The target is a DUF4164 domain-containing protein from Alphaproteobacteria: MSLSPHDFNLRNHCRSLRTEMAGVRSDLSRLETERSDLRQEWERITSERHDGATGDRLEAIKAEQGRLRGRINVSETLIRQANERLKALTNDWDISGCNRA

The starting binder is a nanobody (VHH): QVQLQESGGGLVQAGGSLRLSCAASGSTSSIGTTGWYRQAPGKQRELVAVIFDKYTYYADSVKGRFTISRDNAKNTVYLQMDSLRPEDTAVYYCNAFDPTYLGEDYWGQGTQVTVSS

Folding the sequences together gives this model.
């Protein structure tokens, strides 16, 4: 006995959602690792500055801090976007009734 | 381990368009965020746009005029630059970040974009 058009479409929709949600979770894991690595480098170079770097080294550190701050801000923005996407997919999953499909 | 090569720069009149390409080669399967920076003479290098999968970020100065996109089959990221202004004149650099091996950064050599009035 074949599925009704409604049941067939729901199964396909839920399968698509499951695949996309898994992809977004993988994206979040990679982005969060990126942010963690950037924050560690920020801490390392900030500690070197606090420990009394001077002259050309101090100027190089300031430039690198500026770059890292900007990069961290971008990573936080991308993570926010991915979390919003996951929330939207989860809402669609719930409204569609995929737990019961 | 990853090499990035930019292309598509050149001279264009204000209001014109250019498309930059950044082709990646080598061990590219784990590369995450990819993007474009630019550096005008006497200025600090600044972020222009970033792409990760379906997620994008644009600097305020280029929103609505520039579009970043990715062709996974070609391992290539594009920057479509429309409505170009003289202040967009800079060397444009492609950047890629690989978060899976202690966060490696890769940079291209840069391509010159010159926008004349």

Residues are numbered sequentially along each chain, not by an antibody scheme. The target site is helical, with hydrophobic Leu31, Val74, Leu78 and Ala82 set among charged Asp27, Arg30, Glu34, Arg67, Arg71 and Arg85. The starting binder's CDR2 covers much of the hydrophobic surface, while CDR1 and CDR3 meet target Glu34 and Arg71. All structures and outcomes come from computation, not from experiment.

The first design, p.Gly32Trp + p.Lys54Tyr + p.Tyr57Gln + p.Pro99Gln, greatly underperforms the start in silico. Beforehand, binder Tyr57 rests on target Val74 and Thr77, and binder Pro99 on target Thr33 and Glu34, while the other two positions make little contact. The variant cannot be placed reliably, and no single swap can be blamed.

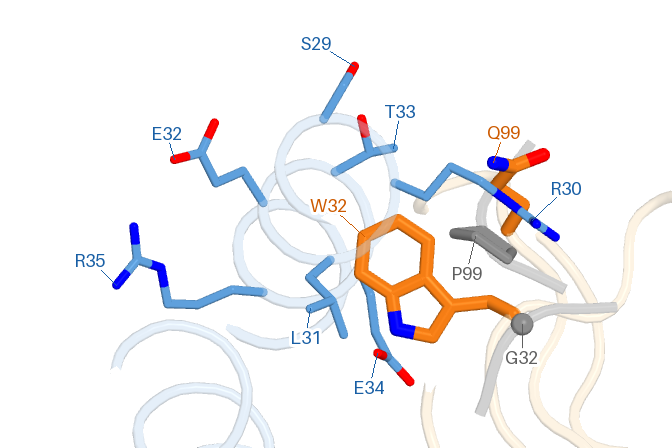
Swaps p.Gly32Trp + p.Pro99Gln are overlaid on the earlier pose near target Arg30, Thr33 and Glu34, with old side chains gray, new ones orange and target residues blue. These views use one predicted model apiece and draw its polar contacts as dashes; the text goes by what most predictions agree on, which may be fewer bonds.

With p.Pro99Thr, the design is superior to the start by the score, and the swap is kept. In CDR3, proline's packing against target Thr33 and Glu34 gives way to glancing contact with Arg30, Thr33 and Asp37. These contacts do not explain the gain; a less constrained loop backbone may contribute.

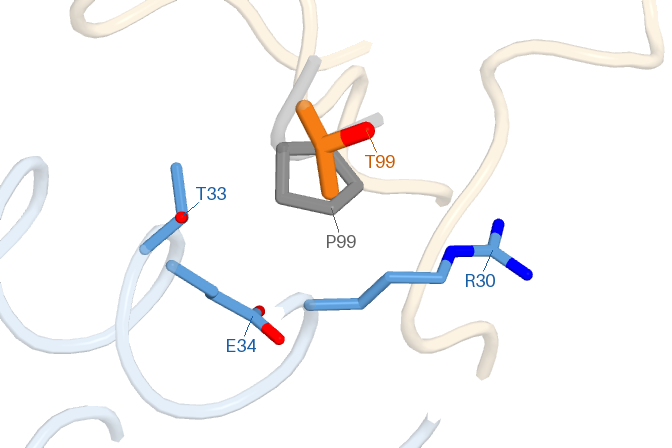
Swap p.Pro99Thr is shown with target Arg30, Thr33 and Glu34.

The CDR2 swap p.Tyr55Ser is far inferior by the score to the best design so far. Tyrosine lies against target Asp27, Gln81 and Ala82, whereas the serine variant has no dependable pose. Serine is probably too small and polar to cover this surface.

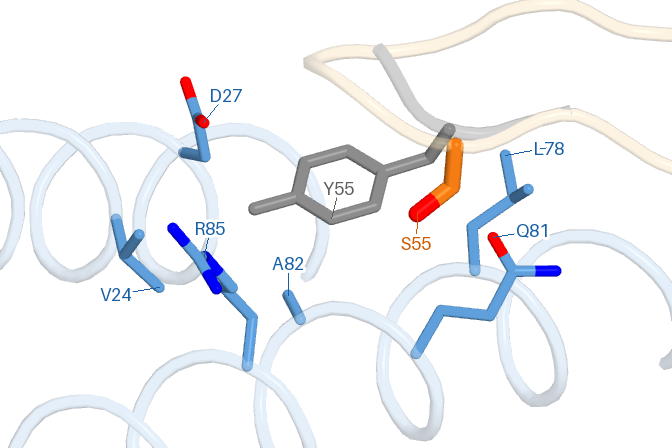
Swap p.Tyr55Ser is overlaid on the earlier pose beside target Asp27, Gln81 and Ala82.

In the same loop, p.Phe52His underperforms heavily in silico. Phenylalanine sits against target Asp27, Arg30 and Leu31, and with histidine the docking becomes uncertain. A polar ring may be a poor partner for the target's leucine.

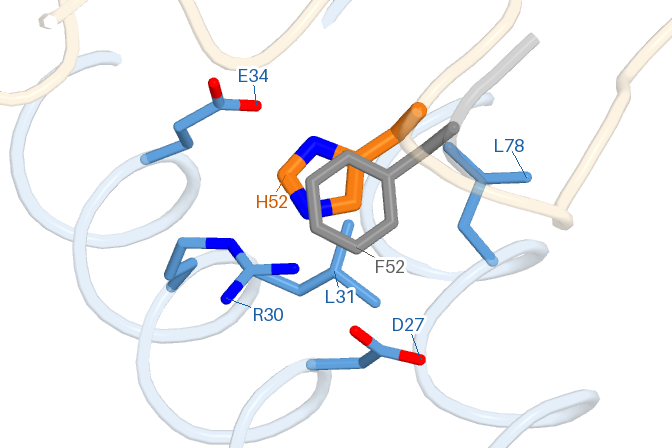
Swap p.Phe52His appears with target Asp27, Arg30 and Leu31.

At that position, p.Phe52Leu outperforms the best design so far in silico and is carried forward. Leucine's packing narrows to target Leu31, and binder Tyr55 gains contact with target Leu78. A smaller side chain that remains hydrophobic may let the loop settle more closely.

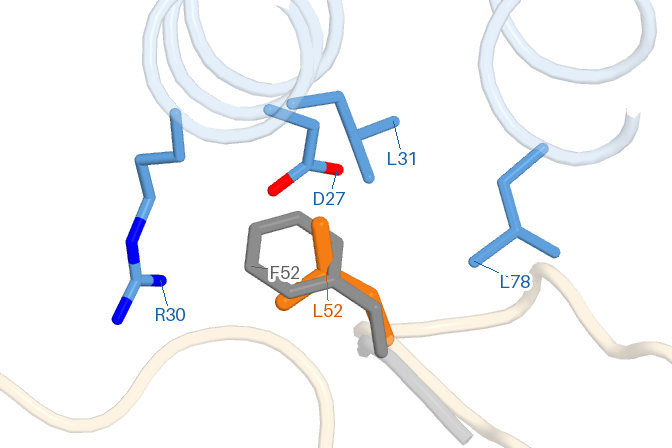
Target Asp27, Arg30, Leu31 and Leu78 are drawn around p.Phe52Leu.

The neighboring swap p.Asp53Gly is inferior by the score. It removes a close approach of like charges with target Asp27, but also the packing against that residue. Binder Tyr55 loses target Leu78, although binder Asp105 gains a salt bridge to target Arg67. In this background, the lost packing may outweigh the electrostatic relief.

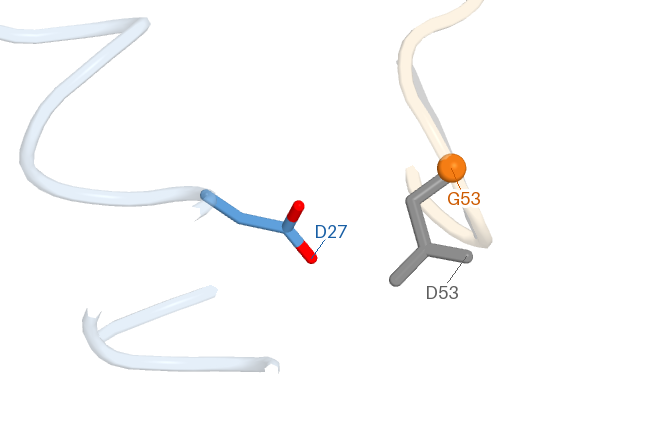
Swap p.Asp53Gly is shown beside target Asp27.

Introducing p.Gly103Ile into CDR3 makes the design underperform by a wide margin in silico. Glycine only grazes target Asp37, while isoleucine presses against Asp37 and Glu41. Binder Asp105 gains the salt bridge to target Arg67, but binder Thr33 stops packing against target Glu34. Hydrophobic bulk may suit this acidic patch poorly, or the loop may need glycine's flexibility.

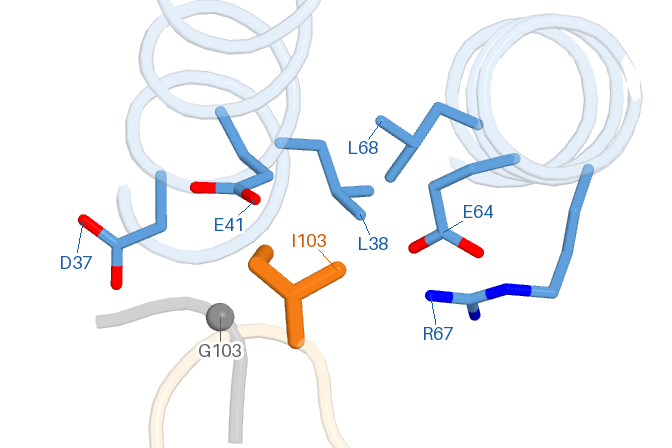
Swap p.Gly103Ile appears with target Asp37, Leu38 and Glu41.

The CDR1 swap p.Thr33Arg is markedly inferior by the score. Threonine packs against target Glu34 and makes both backbone and side-chain hydrogen bonds with it; arginine substitutes a salt bridge. Binder Tyr101 reaches target Leu38, but binder Ile31, Asp53 and Phe97 lose contacts. Despite its complementary charge, the long side chain seems to disturb the surrounding fit.

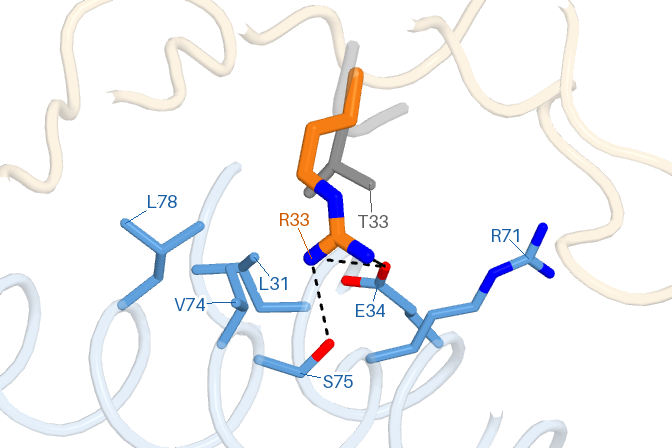
Target Leu31, Glu34, Arg71 and Val74 are drawn around p.Thr33Arg.

With p.Tyr55Ile, the design is about level with the best design so far in silico, and tyrosine stays. Isoleucine keeps target Asp27, Leu78 and Ala82, trades Gln81 for Val24 and Arg85, and adds a backbone hydrogen bond to Asp27. Losses in CDR1, including a hydrogen bond from binder Thr33 to target Glu34, may offset these gains. An aromatic ring appears dispensable here if hydrophobic bulk remains.

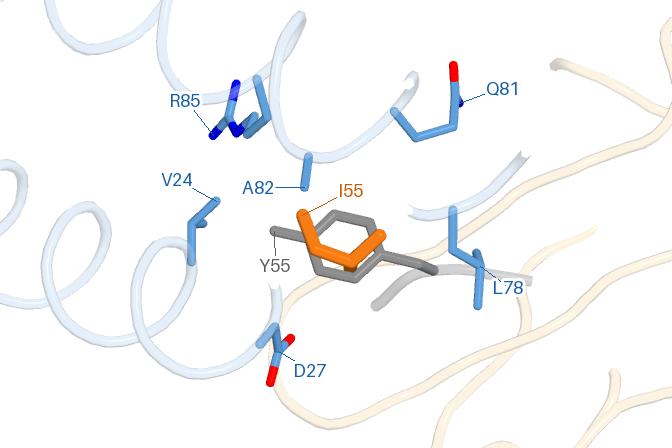
Swap p.Tyr55Ile is shown with target Val24, Asp27, Leu78, Ala82 and Arg85.

Further along CDR2, p.Tyr57Asp strongly underperforms in silico. Tyrosine covers target Val74 and Thr77, and the aspartate variant yields no trustworthy placement. A short, charged side chain is probably ill suited to covering valine.

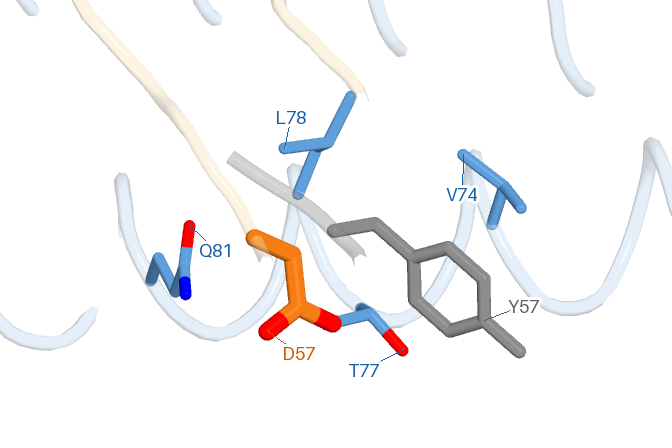
Swap p.Tyr57Asp appears beside target Val74 and Thr77.

The combination p.Asp53Gly + p.Tyr55Phe + p.Phe97Leu + p.Tyr101Ser is superior by the score, and all four swaps are kept. Binder Gly53 removes the like-charge pairing with target Asp27, while binder Phe55 trades target Leu78 for Val24 and Arg85. Binder Leu97 preserves packing against target Glu34 and Arg71, and position 101 has no stable contact before or after. Binder Thr99 gains a hydrogen bond to target Arg30. No swap can be credited individually, and since p.Asp53Gly alone is inferior, its cost is either context dependent or outweighed here.

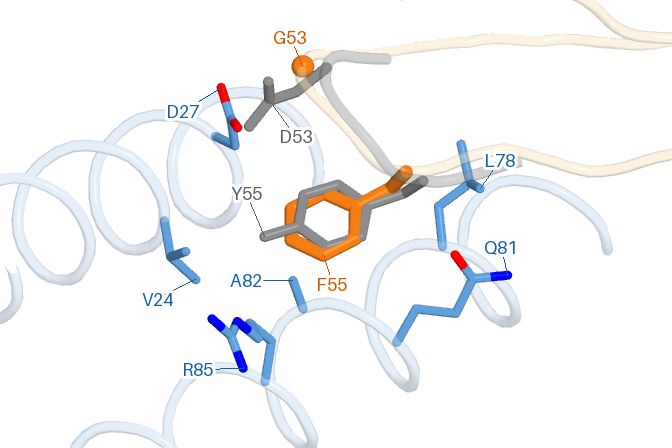
Swaps p.Asp53Gly + p.Tyr55Phe are shown with target Val24, Asp27, Gln81, Ala82 and Arg85.

The combination p.Thr33Ile + p.Gly53Asp + p.Leu97Met + p.Leu102Phe is far inferior by the score. No reliable pose emerges. Isoleucine lacks the hydroxyl that binder Thr33 offers target Glu34, and aspartate returns a negative charge to the position near target Asp27. The replaced leucines contact target Glu34 and Arg71 (position 97) and Asp37 and Gln40 (position 102). Any of these changes could contribute.

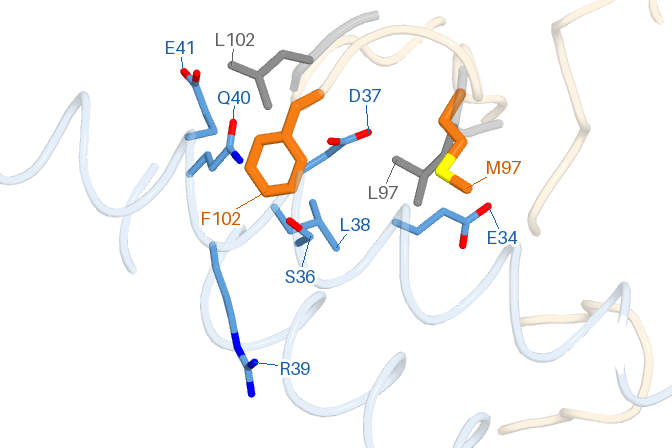
Swaps p.Leu97Met + p.Leu102Phe are overlaid on the earlier pose near target Glu34, Asp37 and Gln40.

At the base of CDR3, p.Asn95Trp underperforms in silico. Asparagine hydrogen bonds to target Arg71, which tryptophan merely brushes. Binder Leu97 also loses that arginine, and binder Thr99 loses target Arg30, suggesting that the large ring displaces the loop.

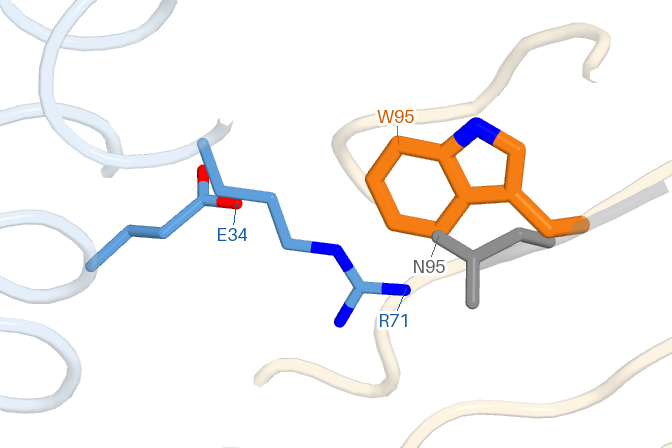
Target Glu34 and Arg71 are drawn beside p.Asn95Trp.

A design carrying p.Glu104Ile outperforms the best design so far in silico and replaces it. Neither side chain at this CDR3 position contacts the target steadily, so the effect is presumably indirect, perhaps through removing negative charge near an acidic stretch of the target. In the binder framework, Tyr37 moves its hydrogen bond from target Arg71 to Arg67, and both it and binder Trp107 pack against that arginine. Some CDR2 packing against target Val74 and Thr77 is lost.

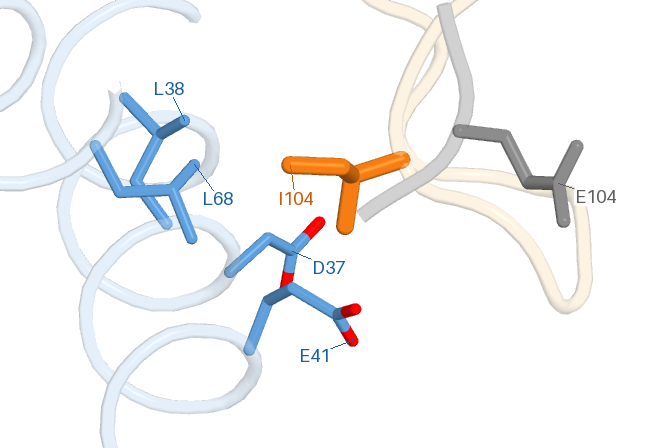
Swap p.Glu104Ile is shown with target Asp37, Leu38, Glu41 and Leu68.

On its own, p.Gly32Trp is inferior by the score. Where glycine skims target Arg30 and Glu34, tryptophan hydrogen bonds to Asp27 and lies against Arg30 and Leu31. However, the binder shifts, breaking the hydrogen bonds from its Thr33 to target Glu34 and from its Tyr37 to target Arg67. The new contacts apparently do not repay that loss.

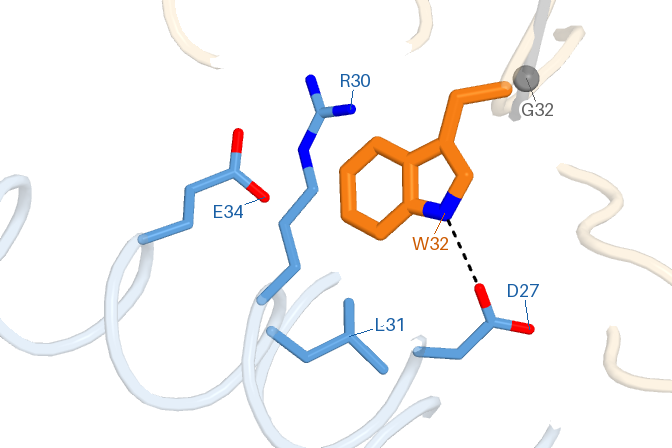
Swap p.Gly32Trp appears with target Asp27, Arg30, Leu31 and Glu34, with the old binder overlaid on the new pose.

Together, p.Gly32Ile + p.Thr33Ser + p.Leu97Asp + p.Asp105Glu underperform severely in silico. In an altered pose, binder Ile32 meets target Arg30, but binder Ser33 and Glu105 lose their predecessors' bonds to target Glu34 and Arg67, respectively. Binder Asp97 exchanges packing against target Glu34 and Leu38 for a salt bridge to Arg71, while approaching the like charge of Glu34. The individual effects cannot be separated.

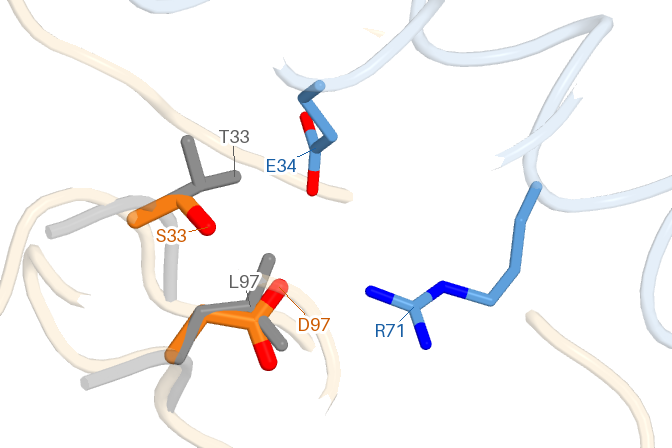
Swaps p.Thr33Ser + p.Leu97Asp appear with target Glu34 and Arg71, with the old binder overlaid on the new pose.

The CDR1 swap p.Ser30Asp leaves the score essentially unchanged and is not kept. Serine only grazes target Arg30, and aspartate forms no lasting contact despite its opposite charge. Binder Leu97 regains target Arg71 without evident benefit.

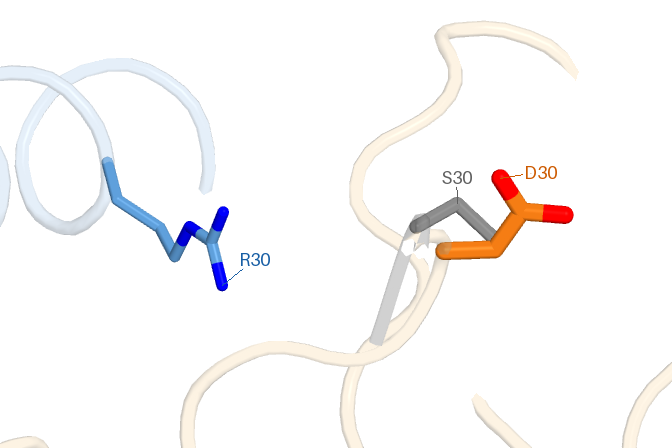
Swap p.Ser30Asp is shown beside target Arg30.

In CDR2, p.Lys54Tyr performs comparably to the best design so far in silico and is not adopted. Lysine scarcely reaches target Glu20 and Asp27, whereas tyrosine rests on Glu20, Gly23 and Val24 and makes a backbone hydrogen bond with Asp27. Binder Thr56 loses its backbone hydrogen bond to target Gln81, which may cancel the gain.

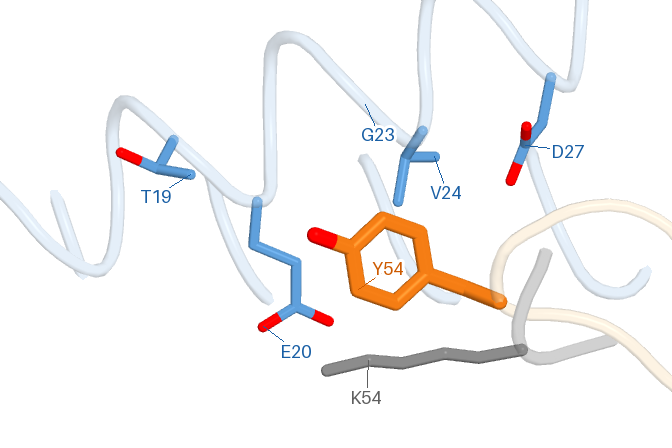
Target Glu20, Gly23, Val24 and Asp27 are drawn around p.Lys54Tyr.

The best design overall carries p.Phe52Leu + p.Asp53Gly + p.Tyr55Phe + p.Phe97Leu + p.Pro99Thr + p.Tyr101Ser + p.Glu104Ile. It greatly outperforms the start in silico and has a confidently predicted interface.

Its sequence is: QVQLQESGGGLVQAGGSLRLSCAASGSTSSIGTTGWYRQAPGKQRELVAVILGKFTYYADSVKGRFTISRDNAKNTVYLQMDSLRPEDTAVYYCNALDTTSLGIDYWGQGTQVTVSS

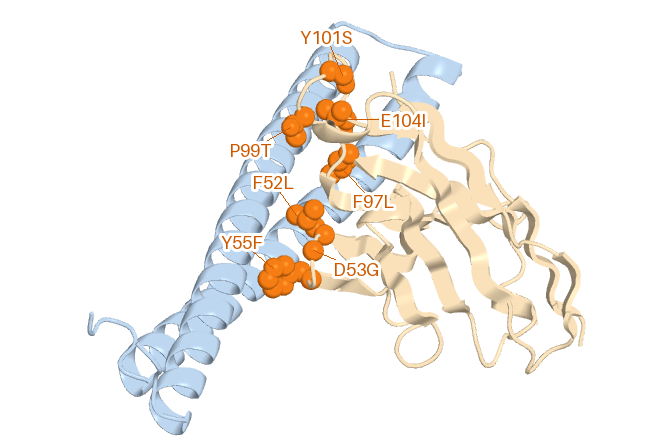
The final complex shows the target in pale blue, the binder in pale orange and side chains that differ from the start as orange spheres.

Against this target, the predictions favor a hydrophobic CDR2 face: leucine at binder position 52 against target Leu31, a bulky, largely nonpolar residue at 55 against target Asp27 and Ala82, and binder Tyr57 with framework Leu47 over target Val74. They also favor retaining the polar links from binder Thr33 to target Glu34, binder Thr56 to target Gln81, and binder Tyr37 and Asp105 to target Arg67, which binder Trp107 flanks. In CDR3, the preferred binder has Leu97 and Thr99 against target Glu34, keeps Asn95 and Gly103, and carries isoleucine rather than glutamate at 104. The predictions disfavor the polar or charged replacements tried at binder positions 52, 55 and 57, and added bulk at 32, 33, 95 and 103, where larger side chains cost established contacts even when they make new ones.